# A nanobody against the autoproteolytic subunit of DNA polymerase V

The target is the autoproteolytic subunit of bacterial DNA polymerase V, an error-prone enzyme that copies past DNA damage.

Target sequence: MKIYKSTHTTKISIPLFMSRVKAGFPSPAEEYIEAKLDLNSYLIQHPSSTYMVRIEGDSMIGAGIYSGDLAVVDRSLQPKNQDIVIAVVDQEITIKRLVKTKKGITLCAENPNFEPISFTNEQELTIWGVVVHTVRSMKR

Starting nanobody: QVQLQESGGGLVQAGGSLRLSCAASGNVSEIFEMGWYRQAPGKEREFVAGIDREGPFYADSVKGRFTISRDNAKNTVYLQMNSLKPEDTAVYYCAAFFLSTLRWYWGQGTQVTVSS

Co-folded model of the target and the binder:
Amino acid sequence: MKIYKSTHTTKISIPLFMSRVKAGFPSPAEEYIEAKLDLNSYLIQHPSSTYMVRIEGDSMIGAGIYSGDLAVVDRSLQPKNQDIVIAVVDQEITIKRLVKTKKGITLCAENPNFEPISFTNEQELTIWGVVVHTVRSMKR
Amino acid sequence: QVQLQESGGGLVQAGGSLRLSCAASGNVSEIFEMGWYRQAPGKEREFVAGIDREGPFYADSVKGRFTISRDNAKNTVYLQMNSLKPEDTAVYYCAAFFLSTLRWYWGQGTQVTVSS
């Protein structure tokens, strides 16, 4: 994985459609533009604690996260049960779903070909940050 | 390779303050970020505060109460902890992160106990 620090915010406001696009109905574009969206402000709530991570591998494809995707990671957030996190396990960085129970913590892949990581001993787990968005380039 | 030494932990009443220090030695010029993590019994080690070239950043749970700062001449990072609550009780670990190798180096930890 490659990690990038968010270092600058430039405001670029782009129209947001407020209604679903439906097949079979004519819809003039002006009727659907109800707001403007700055993508940096949408993706990055806490610029000083937000990083971008280039995803490698297929462990999260069941969550719609594919190799080559860009993950937006906020390090200021308290991790909650079922969050997708960037974690460090035995000094190795990974992306997983965090499962917290009364019995302990498990890091789960969203791919049946990958085994969960259960913490059964004094194994060091660090939650580095919470994944809040992903961005995928749709190559033509 | 870096060595990290924490100091300044102890017992304090709720609402009180403590200041933690972390001195770094060894290959300090390649450190990307220094920071603080904490671990309460039976919980995972969680992020508290960090500082890099662009300045400090904080976990939501400590914003407005804790301040991280750095003295580059001494290779030392400080955590000023104000308005302490019993839920801040934990072992506090200094951490150094090397971006080029994706490696973390840790201190031995210092106990902070906040009594009600």

Numbering runs sequentially along each chain and follows no antibody scheme. The target's site combines strand residues, including Ile3, Lys5, Tyr51, Val88, Thr126 and Trp128, with loop residues such as Ser48, Ser49, Arg75, Ser76 and Gln91. All structures and binding effects here are computed predictions, not experimental findings.

Each mutant is built on the current lead, initially the starting nanobody, and compared with it.

## Asparagine in place of Glu33, phenylalanine in place of Tyr58

Consider asparagine in place of Glu33 in CDR1 with phenylalanine in place of Tyr58 in CDR2, a pair predicted to worsen binding greatly. Glu33 hydrogen-bonds to target Tyr51 and forms a salt bridge with target Arg75, whereas Tyr58 only grazes target Ser76. The mutant cannot be placed reliably. Loss of the salt bridge is a plausible cause, though the pair does not isolate it.

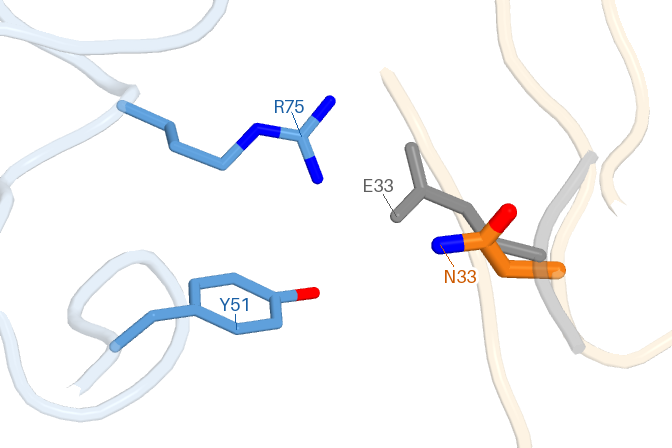
Asparagine (orange) in place of Glu33 (gray), overlaid on the earlier pose beside target Tyr51 and Arg75 (blue). The close-ups each come from a single predicted structure, whose polar contacts are dashed; the text counts only contacts that most of the models share.

## Phenylalanine in place of Trp104

According to the structural model, phenylalanine in place of Trp104 in CDR3 increases binding. Both rings rest against target Val88 and Trp128, while binder Asp60 loses its packing against target Ser76. The smaller ring may fit more easily, but the contacts do not explain the gain. This mutant becomes the current lead.

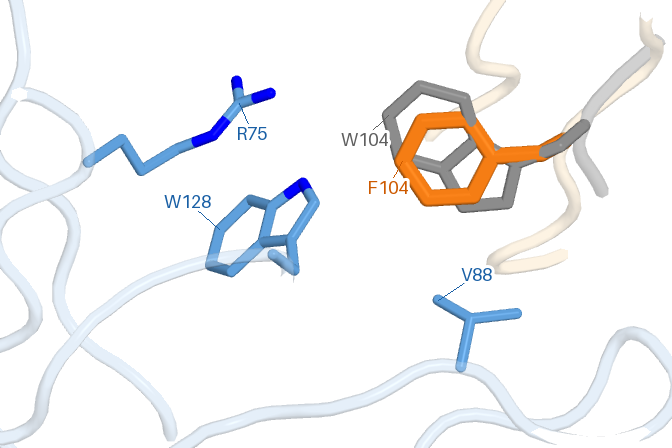
Phenylalanine in place of Trp104, with target Arg75, Val88 and Trp128.

## Tyrosine in place of Asp52

Compared with the current lead, the binder carrying tyrosine in place of Asp52 in CDR2 shows a loss of predicted affinity. A salt bridge with target Lys5 gives way to simple packing, probably a poor exchange for a complementary charge. Asp52 stays.

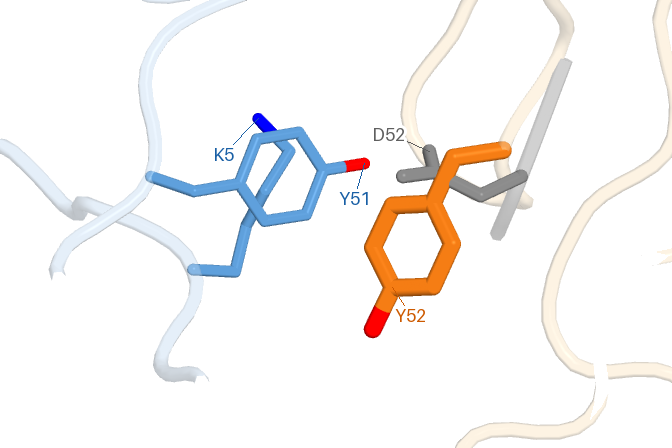
Tyrosine in place of Asp52, with target Lys5 and Tyr51.

## Tryptophan in place of Asp52

For tryptophan in place of Asp52, the computed verdict is a loss. The indole lies against target Lys5 and Thr7, but the salt bridge is again missing. Added surface apparently cannot replace the charge, and the aspartate is kept.

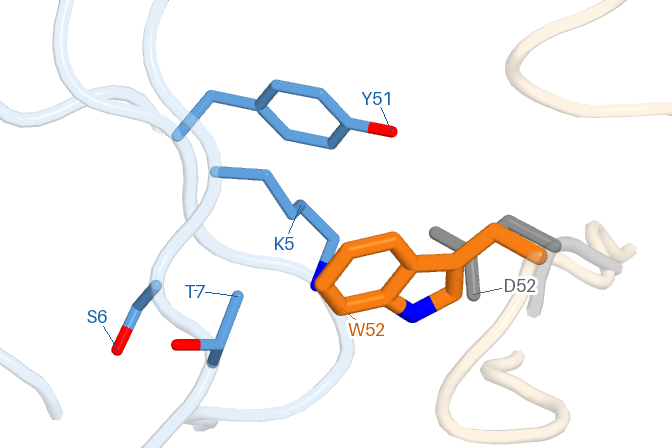
Tryptophan in place of Asp52, with target Lys5, Ser6, Thr7 and Tyr51.

## Tyrosine in place of Arg103

Consider tyrosine in place of Arg103 in CDR3, which is expected to leave binding about the same. In the current lead the arginine only brushes target Gln91. The ring packs against that residue more fully, to no evident benefit, and is not adopted.

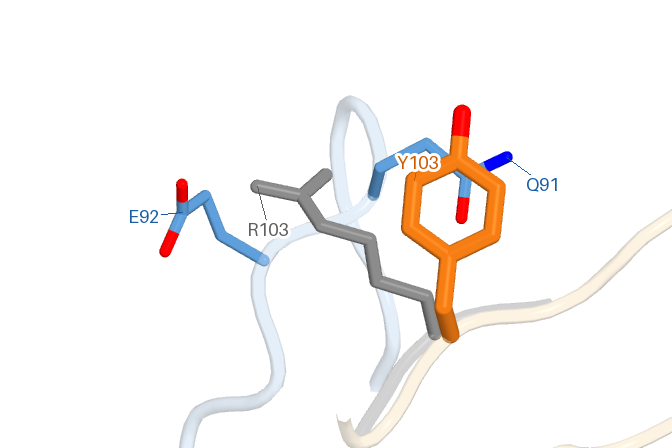
Tyrosine in place of Arg103, with target Gln91 and Glu92.

## Tryptophan in place of Glu33, tyrosine in place of Phe104

In the model, tryptophan in place of Glu33 with tyrosine in place of Phe104 decreases binding sharply. No dependable complex emerges, and the lead stands. Tryptophan cannot reproduce the salt bridge to target Arg75, while tyrosine brings a hydroxyl to a ring that lay against target Val88 and Trp128. Either could contribute.

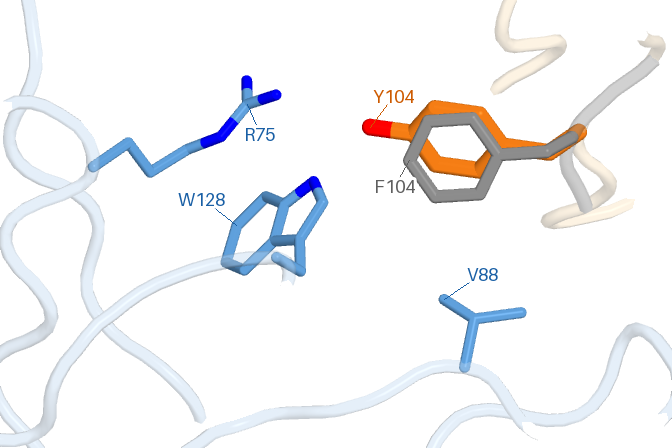
Tyrosine in place of Phe104, overlaid on the earlier pose beside target Arg75, Val88 and Trp128.

## Asparagine in place of Phe57, isoleucine in place of Tyr58

Relative to the current lead, the binder with asparagine in place of Phe57 and isoleucine in place of Tyr58, both in CDR2, shows a large loss of predicted affinity. Phe57 lies across target Ser48, Ser49 and Arg75, so its ring seems a greater sacrifice than the peripheral Tyr58. The mutant's own contacts are uncertain, and neither substitution is kept.

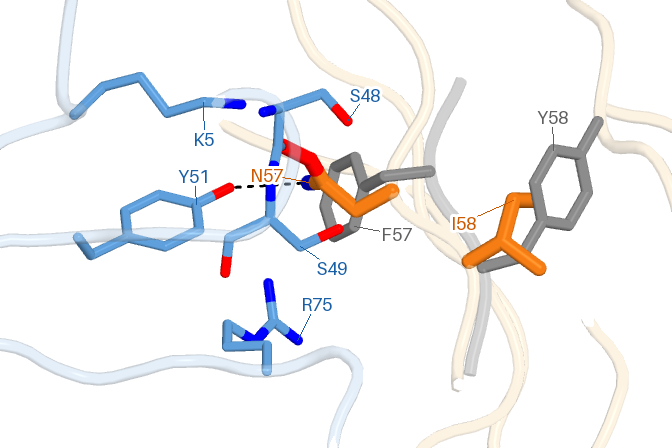
Asparagine and isoleucine in place of Phe57 and Tyr58, with target Ser48, Ser49 and Arg75.

## Tyrosine in place of Phe32

For tyrosine in place of Phe32 in CDR1, the predicted verdict is neutral. Packing against target Tyr51 becomes glancing contact with target Lys5 and Tyr51. The hydroxyl gains no hydrogen bond to the target, and Phe32 remains.

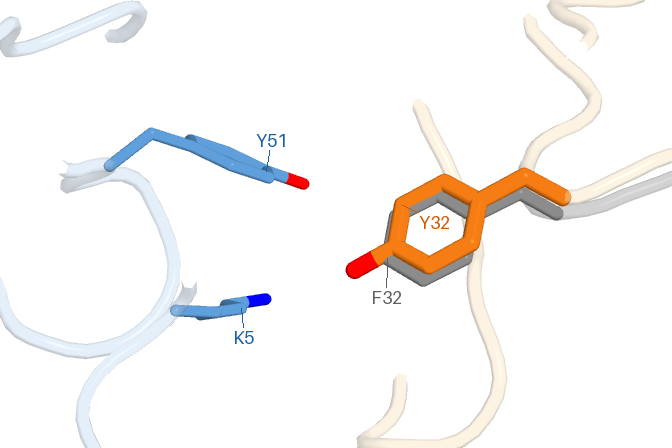
Tyrosine in place of Phe32, with target Lys5 and Tyr51.

## Methionine in place of Phe97

Consider methionine in place of Phe97 in CDR3, which leaves modelled binding essentially alone. The ring skims target Ile3 and Trp128, whereas the flexible methionine settles against Trp128 only. These nonpolar arrangements seem equivalent, and the lead is unchanged.

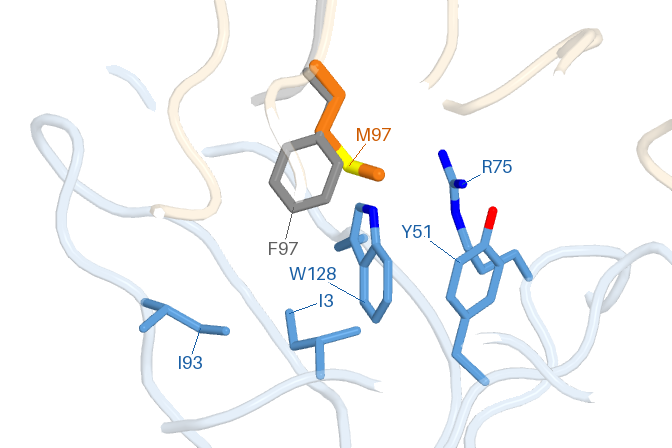
Methionine in place of Phe97, with target Ile3, Ile93 and Trp128.

## Phenylalanine in place of Tyr58

According to the model, phenylalanine in place of Tyr58 alone leaves binding largely unaffected. Either ring makes only marginal contact with target Ser76, and Tyr58 is retained. This tolerance suggests that the first mutant suffers mainly from losing binder Glu33.

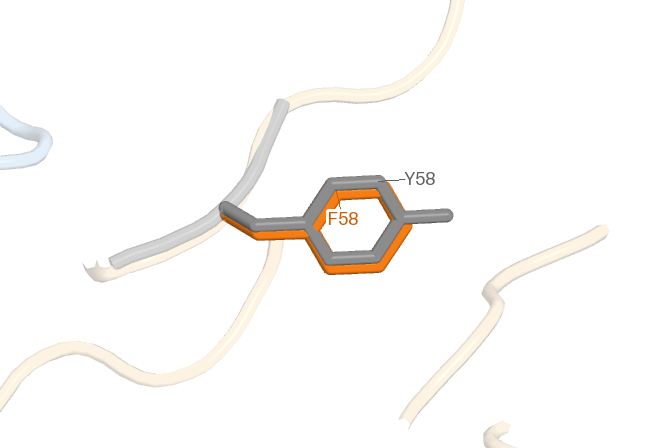
Phenylalanine in place of Tyr58, with no target residue near enough to draw.

## Lysine in place of Arg103, leucine in place of Phe104

Against the current lead, the binder carrying lysine in place of Arg103 and leucine in place of Phe104 shows a gain in predicted affinity. Lysine keeps the positive charge and the faint contact with target Gln91. Leucine trades the ring's packing for light contact with target Val88, Thr126 and Trp128. The contacts offer no clear explanation, and neither substitution can be credited alone. Both are carried forward.

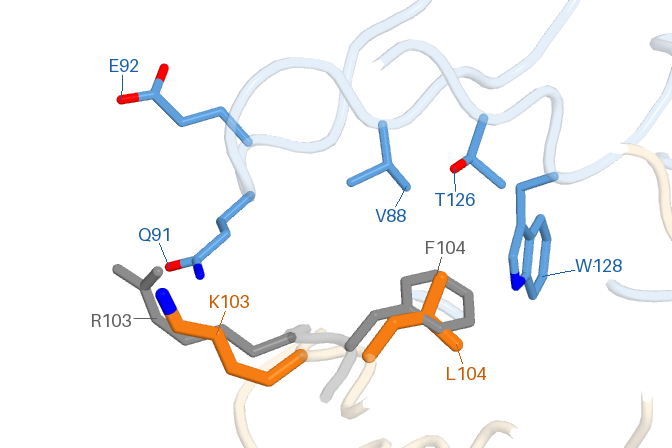
Lysine and leucine in place of Arg103 and Phe104, with target Val88, Gln91, Thr126 and Trp128.

## Histidine in place of Phe57, leucine in place of Tyr58

For histidine in place of Phe57 with leucine in place of Tyr58, the computed verdict is a heavy loss. In the lead, Phe57 covers target Ser48 and Ser49, while the mutant has no trustworthy binding geometry. A smaller, more polar ring may be inadequate here, although the leucine could also matter. Both are discarded.

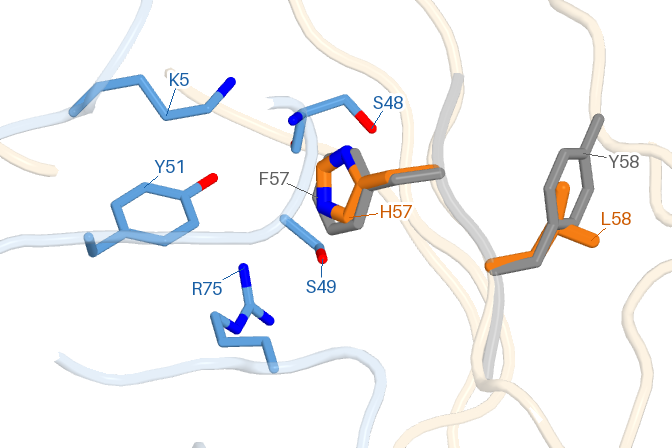
Histidine and leucine in place of Phe57 and Tyr58, with target Ser48, Ser49 and Arg75.

## Proline in place of Leu102

Consider proline in place of Leu102 in CDR3, which is predicted to improve binding. Proline preserves the contact with target Ile3 and adds target Ile93. Elsewhere, binder Phe97 now packs against target Ile3, and binder Arg45 against target Thr126. Because proline restricts the backbone, it may hold the loop in a shape suited to this nonpolar patch. The mutant becomes the current lead.

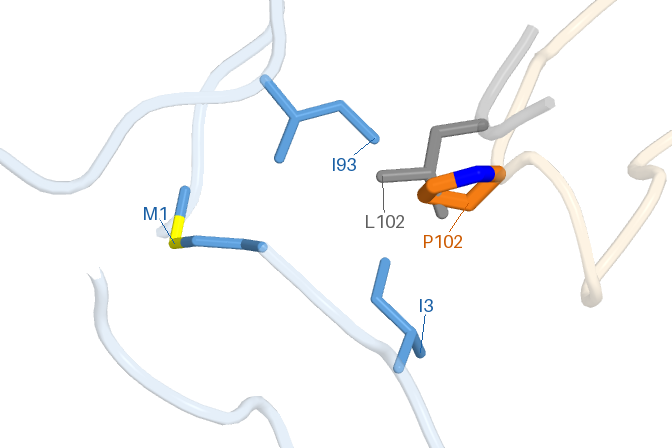
Proline in place of Leu102, with target Met1, Ile3 and Ile93.

## Tyrosine in place of Leu99

In the structural model, tyrosine in place of Leu99 in CDR3 greatly decreases binding. Leucine spans target Ile3 and Tyr51. Tyrosine packs against and hydrogen-bonds to Tyr51 but abandons Ile3. Binder Phe32 also loses target Lys5, while binder Glu54 gains target Thr7. The new contacts apparently fail to repay the lost packing, and Leu99 stays.

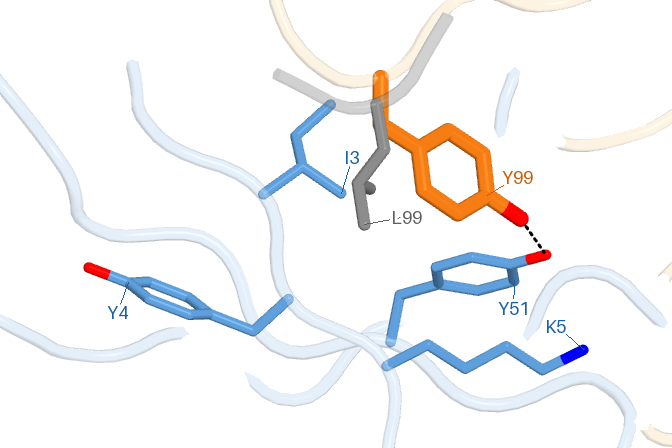
Tyrosine in place of Leu99, with target Ile3, Tyr4, Lys5 and Tyr51.

## Asparagine in place of Phe57, tryptophan in place of Leu104

Compared with the current lead, the binder carrying asparagine in place of Phe57 and tryptophan in place of Leu104 shows a steep fall in predicted affinity. Its position on the target is unresolved. It lacks the ring that covers target Ser48, Ser49 and Arg75, and it restores a previously less favorable tryptophan, so both substitutions may hurt. Neither is kept.

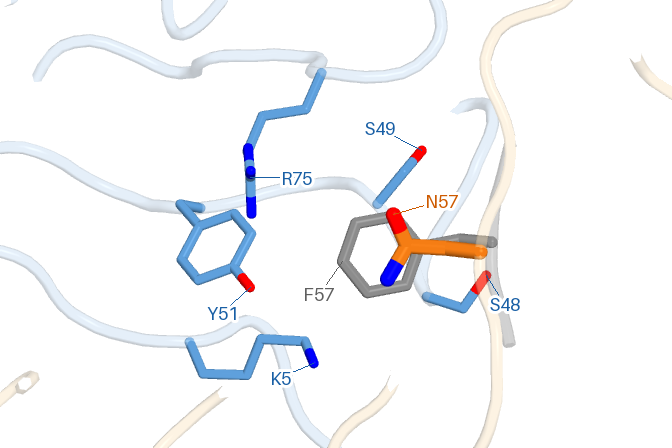
Asparagine in place of Phe57, with target Ser48, Ser49 and Arg75.

## Asparagine in place of Leu99

For asparagine in place of Leu99, the predicted verdict is a large loss. The amide packs against target Ile3 and hydrogen-bonds to its backbone, but gives up target Tyr51. Binder Asp52, Phe57 and Leu104 gain contacts, while binder Phe32, Glu44 and Arg45 lose some. Like tyrosine, asparagine holds only one of leucine's two partners, which may explain both results. The lead stands.

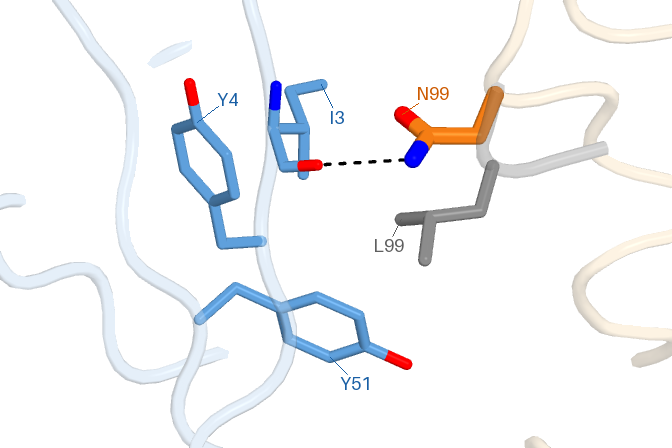
Asparagine in place of Leu99, with target Ile3, Tyr4 and Tyr51.

## Asparagine in place of Phe57, arginine in place of Lys103

Consider asparagine in place of Phe57 with arginine in place of Lys103, a pair expected to worsen binding severely. Asparagine still meets target Ser48 and Ser49 but no longer reaches target Arg75. Binder Arg103 finds no stable partner, and binder Phe97 loses target Ile3. The missing ring is the likelier cause, though it is not isolated. Neither substitution is adopted.

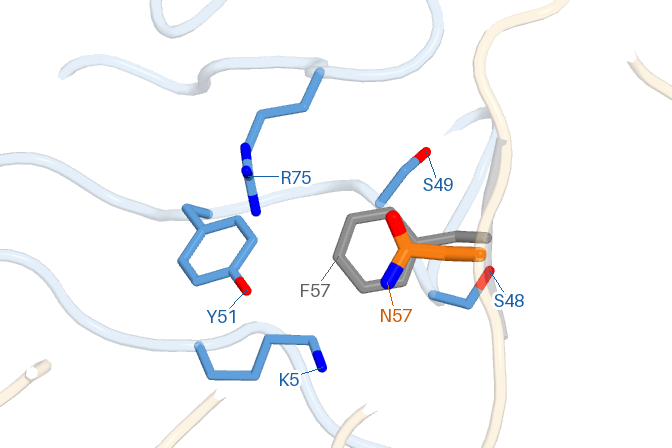
Asparagine in place of Phe57, with target Ser48, Ser49, Tyr51 and Arg75.

## The resulting design

The best design carries proline in place of Leu102, lysine in place of Arg103 and leucine in place of Trp104. Its predicted binding is far better than the starting nanobody's, and its interface is modelled with confidence.

Final sequence: QVQLQESGGGLVQAGGSLRLSCAASGNVSEIFEMGWYRQAPGKEREFVAGIDREGPFYADSVKGRFTISRDNAKNTVYLQMNSLKPEDTAVYYCAAFFLSTPKLYWGQGTQVTVSS

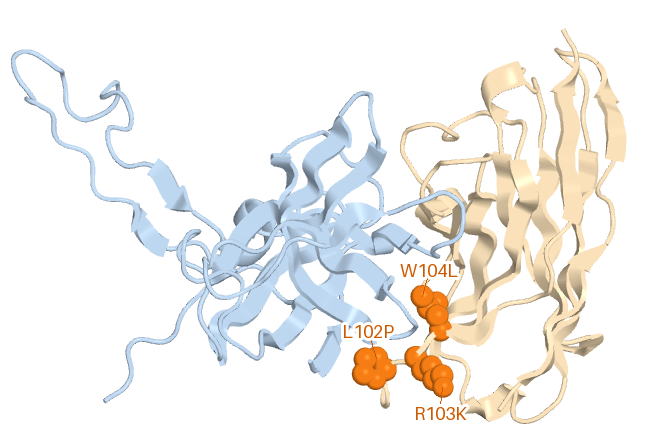
The final complex, with the target pale blue, the binder pale orange and the substituted side chains as orange spheres.

## What the target wants

The predictions favor acidic binder residues opposite the target's positive charges: Glu33 against Arg75, and Asp52 against Lys5. They also favor phenylalanine at binder position 57. Every mutant lacking it fares far worse, although each carries a second substitution.

In CDR3, they favor compact nonpolar side chains, with Leu99 spanning target Ile3 and Tyr51, and Pro102 against target Ile3 and Ile93. At binder position 104, phenylalanine outperforms tryptophan, and leucine paired with Lys103 does better still. Binder positions 32, 58, 97 and 103 each tolerate the one substitution tested there alone.

The framework contributes contacts that no mutant probes. Binder Glu44 and Arg45 form salt bridges with target Lys100 and Glu124, respectively, and the Arg45 backbone hydrogen-bonds to target Leu125 and Ile127. Binder Tyr37 and Trp106 rest against target Thr126.

The models disfavor trading a salt bridge for aromatic bulk, putting a smaller polar residue at binder position 57, or exchanging the two-sided packing of binder Leu99 for a hydrogen bond.